Mutating a nanobody against an HdeA/HdeB family protein

A tryptophan on one of its helices marked the binding site on the target, an HdeA/HdeB family protein from Thalassovita. The binder was a 124-residue nanobody whose CDR1 and CDR3 loops both reached this indole ring.

Target sequence: MIRALTRALTIAALVTAAPALAETAQERQQRCGIQTGIVQQAVTLRAGRKSQKGATRRILRSDAIAGTKYERNVDILVQWVYGLPQDQLTDDTVTTFEAACNDYKQ

Starting nanobody: QVQLVESGGSLVQPGGSLRLSCAASGRTFLISAVGWFRQAPGKEREFVAAITWSDGSTNYADSAKGRFTLSRDNTKNTVYLQMNSLKPDDTAVYYCAALLPFSIDRGEDSYSYWGQGTQVTVSS

Co-folded model of the target and the binder:
């Protein structure tokens, strides 16, 4: 019984369980929390007149991001923030980003 | 939500040109990039070109390089795909799709919102 389930899972899991596995709700909340943190930092740095490249480097060196899998997210998130109209550099934008991230199932 | 509507698909002769449009509406401030994809009958959908929303930088598939040009109207939420020197192999339904900044982990499957498509037919 146990070994039959293991054999079936091995065959099916190797074919179907590759990188297409769905993100759980808990995993999404964790990812969206980290990504929202990157957005918040980028908003603050842009408001403080840091360049896009300077903001990217600072966020990559931060304790929350350095050495984590989220390093690959920093460039596109900072780019997105730096492309926003000036009047959209607000707390509402950060809150809306997090809500949209959690609403999108991956 | 973001909505996308393609237009401009037509029948053209080989060597001809077409300009496709992709109009975005809804929560468009979430858009990070817009991509064009195409699907010919009996084939899998393939990437054609993408434009980054913030700085207008572009990326093209090899099949499109030198013949297709992406652009964005800065005053509208509209992206244009200018297609020149069209060949019969370019015949397909063309789709535009929007990439949001939090869905970047899976290549072409990271595009979150898709239009209905516009038919391009290149035939002698």

All structures were modelled, and each change in binding reflects a computed assessment of the interface rather than a measurement. Every mutant was built on the current lead, initially the starting nanobody, and compared with it. Residues are numbered sequentially along each chain, without an antibody numbering scheme. Mutated residues always belong to the nanobody, and the residues they touch belong to the target.

1. The first mutant combined V34M in CDR1 with S103G and R106G in CDR3. V34 had no lasting contact, S103 grazed target Y104 and Q106, and R106 lay against Q106. The mutations were predicted to spare affinity, and the lead was kept. In a shifted pose, the G103 backbone hydrogen-bonded to target Q35, G106 brushed R72, and nanobody I104 reached Q106. These contacts may have offset the lost arginine.

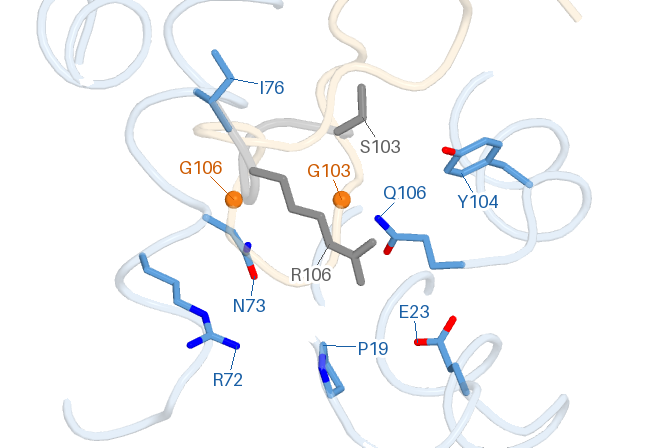
S103G and R106G near target R72, N73, Y104 and Q106, with old side chains in gray, new ones in orange and target residues in blue. Dashes in these pictures mark polar contacts in a single prediction; the discussion ignores those that don't recur across predictions.

2. D109E lengthened a CDR3 side chain that had no stable contact with the target. Swapping it in was expected to leave an equally good binder, and it was not adopted. E109 also stayed clear of the target, which probably explained the tolerance, although nanobody P101 gained a backbone hydrogen bond to target N73 and I104 met K69.

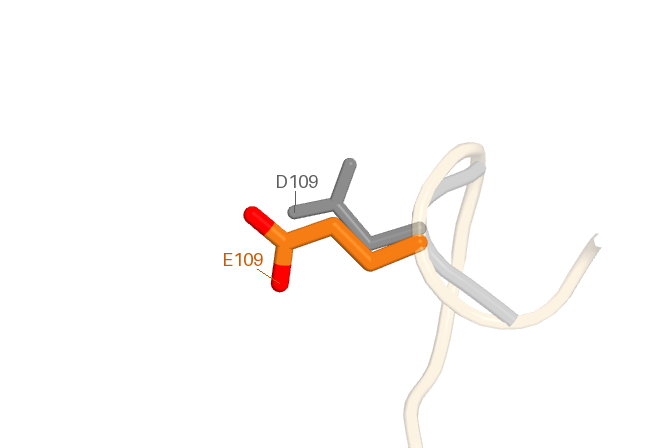
D109E, with the old binder laid onto the new pose and no target residue close enough to be drawn.

3. S54N in CDR2 accompanied F102I and D105Q in CDR3. S54 skimmed target Q79 and G83, and D105 skimmed R72 and N73. F102 packed against F97, A100, C101 and Y104, with a backbone hydrogen bond to R31. The predicted effect on binding was neutral, so the lead stood. I102 kept most of that packing and bonded through its backbone to Q35, while N54 bonded to the G83 backbone. Isoleucine seemed an adequate hydrophobic substitute, at least in this company.

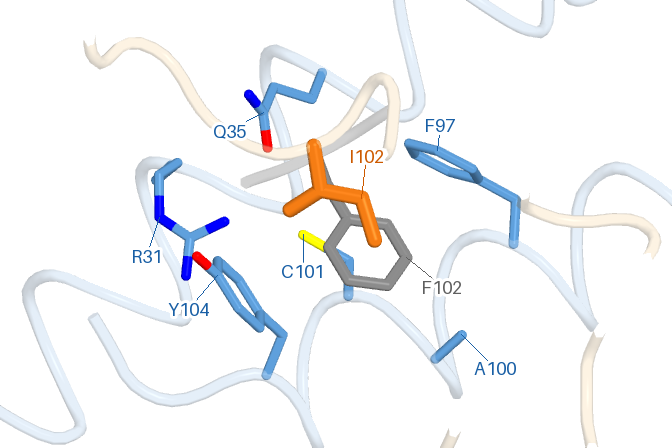
F102I among target R31, Q35, F97, A100, C101 and Y104.

4. I31V in CDR1 was combined with F102G and I104F. I31 only brushed target W80, and I104 brushed R72 and N73, whereas F102 covered the patch around F97. Predicted recognition of the target was far poorer, and the mutant was dropped. No reliable pose emerged. Stripping away the phenyl ring was a plausible cause, though the mutations could not be separated.

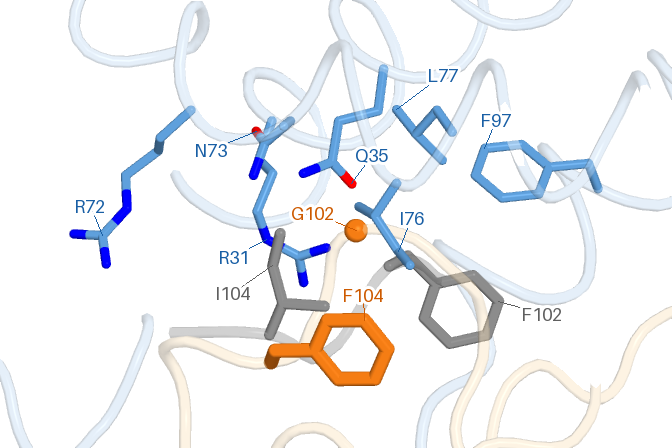
F102G and I104F with target R31, Q35, R72, N73, I76, L77 and F97.

5. I31D, F102H and S112D made the loops more polar. I31 had grazed target W80, F102 had lain on the F97 patch, and S112 in CDR3 had both packed against and hydrogen-bonded to target Y104. The mutant was predicted to bind more weakly than the current lead and was set aside. It docked differently, with D31 and H102 disengaged and D112 forming salt bridges to target K50 and R58. Histidine may have been too polar for the patch.

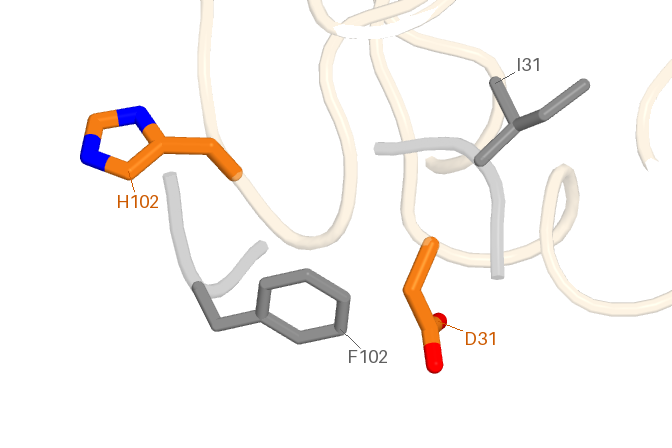
F102H and I31D, with the old binder laid onto the new pose and no target residue near enough to be drawn.

6. F29D in CDR1 came with S103R and S112R. F29 rested on target W80 and T96 and bonded through its backbone to W80, while S103 grazed Y104 and Q106 and S112 bonded to Y104. The mutations compromised predicted affinity and were discarded. D29 kept the backbone bond but lost the packing. Both arginines reached target Y104, yet apparently could not make up for a carboxylate replacing the ring beside W80.

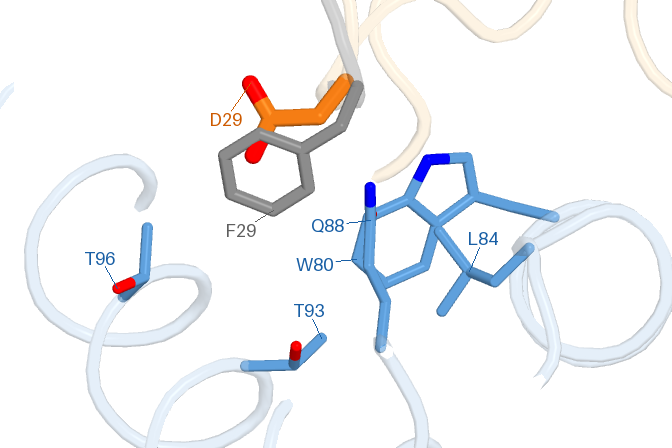
F29D beside target W80, L84, Q88, T93 and T96.

7. L99R, F102L and Y111H all lay in CDR3. L99 had packed against target I76, F102 had covered the F97 patch, and Y111 had brushed Y104. Swapping them in was expected to give a weaker binder, so the lead was retained. The pose shifted, R99 and H111 made no lasting contact, and nanobody L30 left target A100. L102 kept the packing but not the bond to R31. Nanobody D105 gained a salt bridge to R31, which may not have repaid these losses.

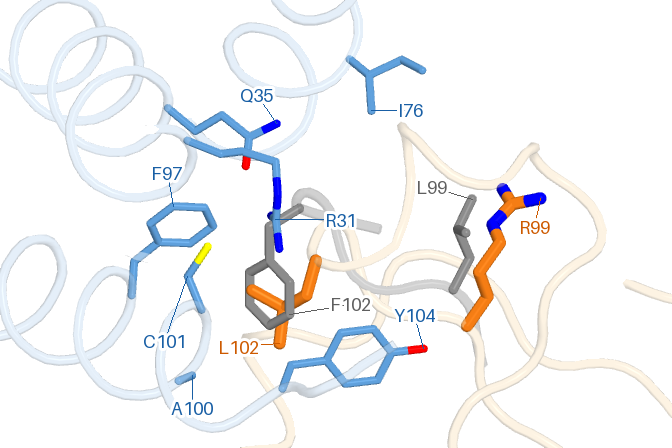
F102L and L99R near target R31, I76, F97, A100, C101 and Y104.

8. P101I replaced a CDR3 proline that sat against target L77, W80 and F97. Its computed effect on binding was favorable, and the mutant became the current lead. I101 kept those partners, added I76 and formed a backbone hydrogen bond to N73. Nanobody L100, I104 and R106 gained packing on target Y104, K69 and I76, respectively, while F102 lost its bond to R31. The larger side chain probably filled this hydrophobic surface more fully.

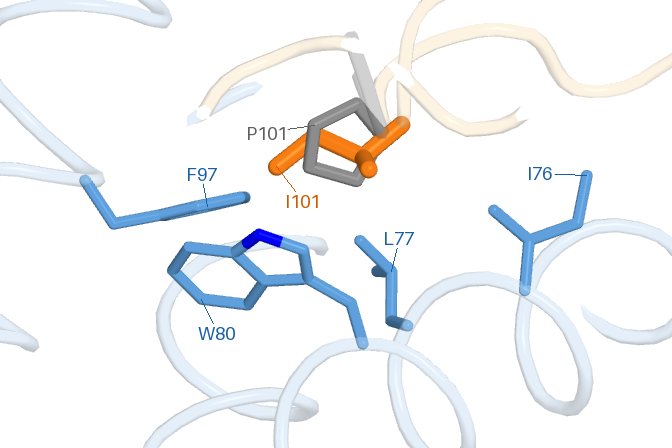
P101I against target I76, L77, W80 and F97.

9. T52K in CDR2 joined L100I and D105R. In the current lead, T52 grazed target Q79, L100 lay against Y104, and D105 formed a salt bridge with R72. Predicted recognition was intact, and the lead did not change. K52 made no lasting contact, I100 stayed on Y104, and R105 moved to Q106. Nanobody R106 lost its salt bridge to target D75 and approached the like-charged R72. Neither salt bridge appeared essential here, perhaps because nanobody I104 gained a backbone bond to R72.

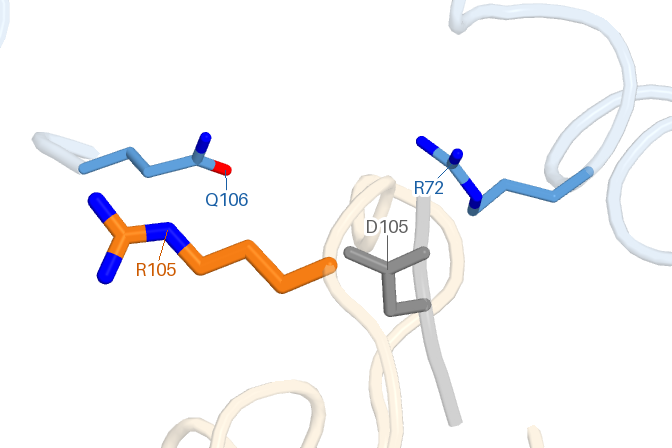
D105R with target R72 and Q106.

10. F102S, S103Y and D105W changed the middle of CDR3. F102 covered the F97 patch, the backbones of F102 and S103 bonded to target Q35 and N73, respectively, and D105 paired with R72. Binding was predicted to be much weaker than the current lead's, and the mutant was rejected. The pose shifted and those polar contacts vanished. Y103 took over target Y104 from S102, and W105 lay on R31. Neighboring rings apparently could not replace the one at 102.

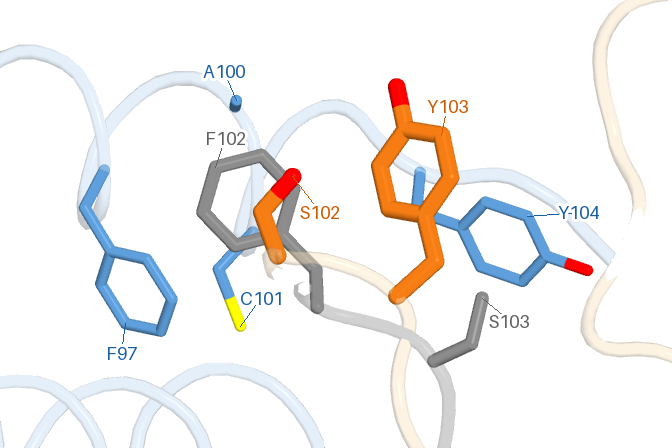
F102S and S103Y near target F97, A100, C101 and Y104, with the old binder laid onto the new pose.

11. L30I in CDR1 was combined with L100M and I104A. L30 had packed against target A100, L100 against Y104, and I104 against K69, Y70 and R72. The mutations boosted predicted affinity and were carried forward as the current lead. I30 only grazed A100, M100 stayed on Y104, and A104 kept just R72. Nanobody F102 gained a backbone bond to target N73, R106 bonded to Q79, and Y113 reached Y104, although I101 lost N73, I76 and L77. The small alanine may have let the loop resettle, but no mutation was tested alone.

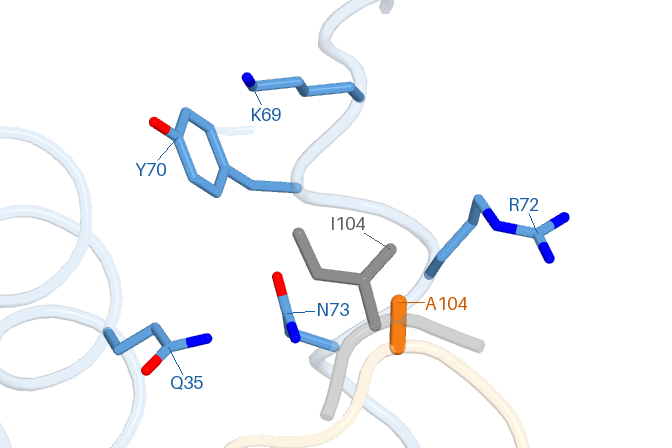
I104A near target Q35, K69, Y70, R72 and N73.

12. F102L was made on its own. F102 still covered the F97 patch, and its backbone now bonded to target Q35, N73 and Q106. Swapping in leucine was expected to leave a far weaker binder, and the lead was kept. L102 lost A100 and the backbone bonds, while nanobody S112 and Y113 both left target Y104. Since isoleucine had been tolerated in mutant 3, the inference was that shape and surroundings mattered here as well as hydrophobicity.

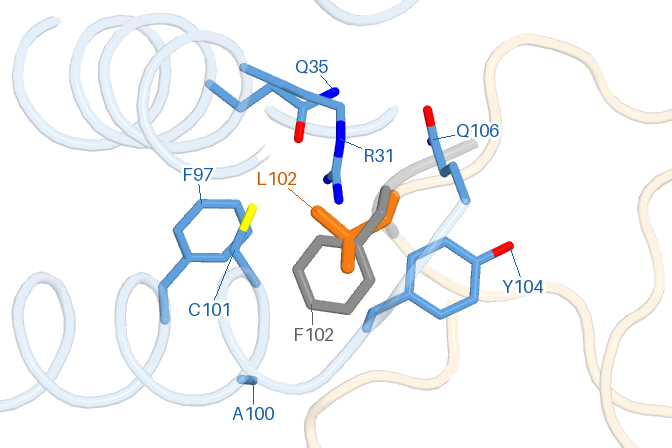
F102L among target R31, Q35, F97, A100, C101, Y104 and Q106.

13. S32A in CDR1 came with F102G and D105L. S32 skimmed target I76, F102 lay on the F97 patch, and D105 paired with R72. The predicted effect was strongly unfavorable, and the mutant was discarded. As in mutant 4, the complex could not be modelled with confidence. The two shared F102G, pointing to the missing side chain as the likely cause.

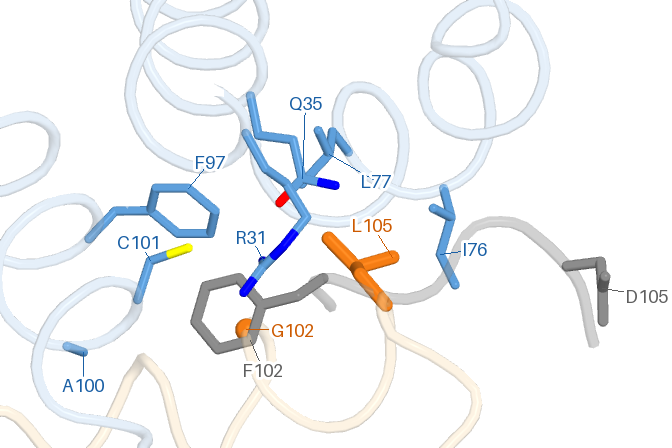
F102G and D105L with target R31, Q35, I76, L77, F97, A100 and C101.

14. S103D, D105Q and Y113F altered CDR3. The S103 backbone had bonded to target N73, D105 had paired with R72, and Y113 had rested on Y104. Predicted recognition was poorer, so the lead remained. D103 bonded to Y104 instead, Q105 held R72 through backbone bonds, and F113 kept its packing. Nanobody R106 lost target D75, I76 and Q79. That loss may have contributed, though mutant 9 had tolerated part of it.

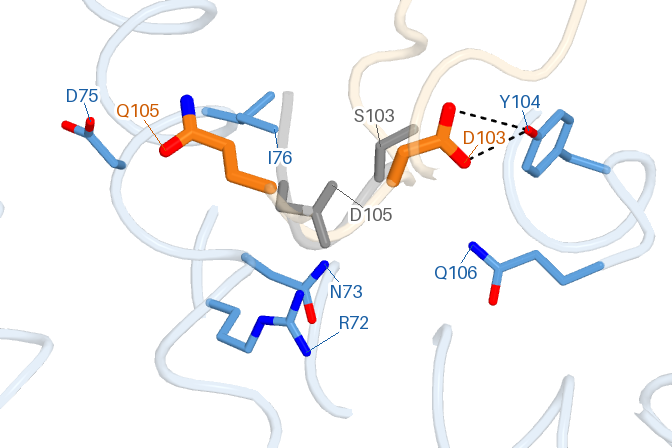
S103D and D105Q near target R72, N73, D75, I76, Y104 and Q106.

15. F29Y, T52I and L99Y touched all three loops. F29 lay against target W80, T96 and A100, T52 packed on Q79, and L99 grazed I76. The mutant was expected to bind much more weakly than the current lead and was dropped. Y29 kept W80 and T96, I52 only brushed Q79, and Y99 packed against I76. However, the pose shifted, and nanobody F102 lost its backbone bonds to target Q35 and N73. The added bulk may have displaced CDR3.

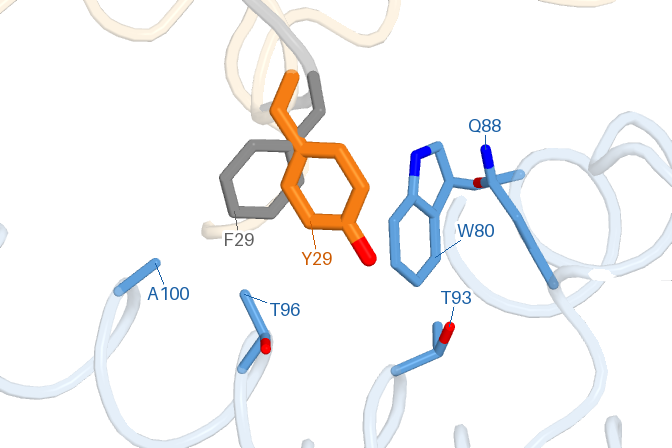
F29Y beside target W80, Q88, T93, T96 and A100.

16. F29T was combined with I101V and A104S. F29 rested on target W80, T96 and A100, I101 on W80 and F97, and A104 on R72. The mutations severely compromised predicted affinity and were not kept. V101 and S104 preserved the old contacts, with V101 adding L77, but T29 retained only the backbone bond to W80, and nanobody M100 left target Y104. As with F29D, lost aromatic packing was the likeliest explanation.

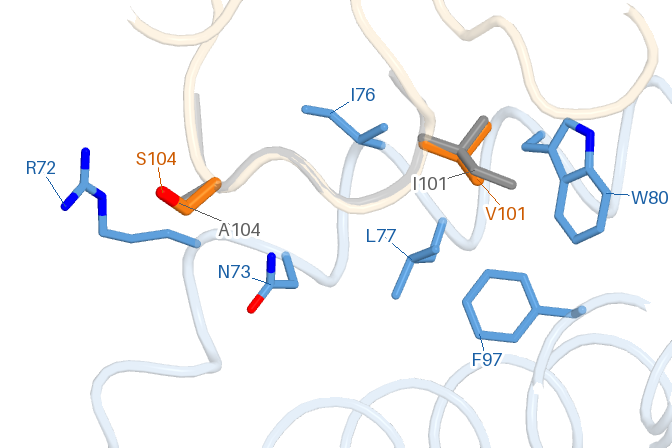
I101V and A104S near target R72, N73, I76, L77, W80 and F97.

17. I30L and I101P restored starting residues, alongside F102W. I30 had grazed target A100, I101 had packed against W80 and F97, and F102 had covered the F97 patch. Swapping them in was predicted to give a stronger binder, which became the current lead. L30 and P101 both lay against W80 and F97. W102 kept the whole patch and the backbone bonds to Q35 and N73, and nanobody S112 gained a backbone bond to target Y104. The broader indole may have covered the patch better, but the reversions could share the credit.

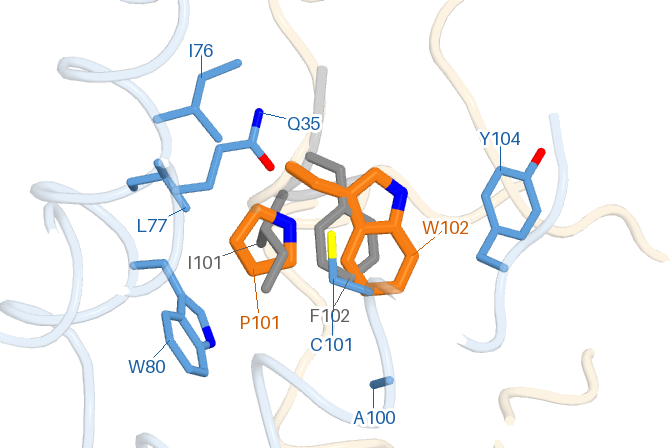
F102W and I101P among target Q35, I76, L77, W80, A100, C101 and Y104.

18. L99I changed the branching of a CDR3 residue that only skimmed target I76. Its computed effect on binding was unfavorable, and the lead stood. I99 had no lasting contact, and nanobody R106 lost both its salt bridge to target D75 and its packing on I76. Leucine may have helped indirectly, by supporting the shape of the loop.

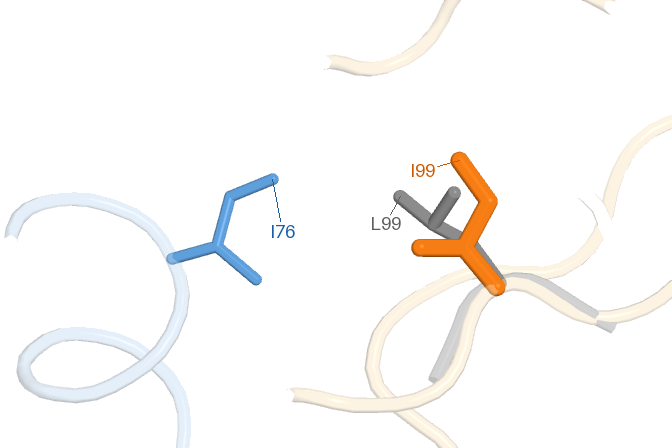
L99I beside target I76.

The best design overall was mutant 17, which differed from the start by L100M, F102W and I104A. It had a confidently modelled interface and was predicted to bind far better than the starting nanobody.

Final nanobody: QVQLVESGGSLVQPGGSLRLSCAASGRTFLISAVGWFRQAPGKEREFVAAITWSDGSTNYADSAKGRFTLSRDNTKNTVYLQMNSLKPDDTAVYYCAALMPWSADRGEDSYSYWGQGTQVTVSS

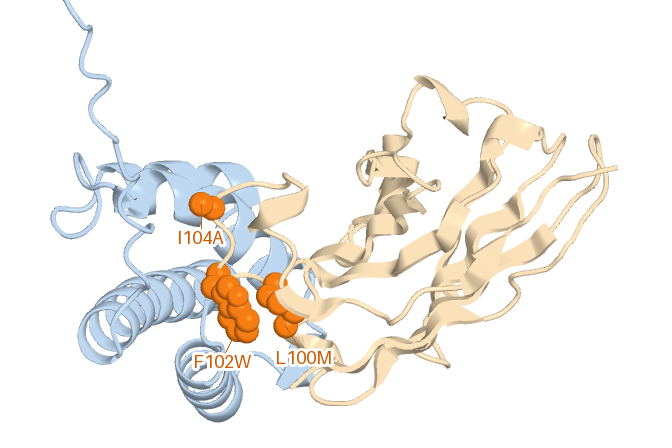
The final complex, with the target in pale blue, the binder in pale orange and the side chains that differ from the start as orange spheres.

The predictions favored hydrophobic cover over two adjoining parts of the target. The patch formed by F97, A100, C101 and Y104 suited a large side chain at nanobody position 102, phenylalanine or tryptophan, with its backbone bonded to target Q35 and N73. Target W80 suited phenylalanine at nanobody position 29, supported by L30 and by proline or isoleucine at 101.

Around this core, the favored design kept leucine at 99 and placed a small alanine at 104 against target R72. Nanobody R27 and R106 paired with target D103 and D75, while S112 and Y113 held target Y104. These outer salt bridges appeared secondary, since R106 could be lost or disengaged at little predicted cost in earlier leads.

The predictions argued most clearly against leucine at 102 and isoleucine at 99, each tested alone. Glycine, serine or histidine at 102, and every replacement tried for F29, also fared poorly, though always in combination. New polar contacts at the rim did not make up for lost packing in the core.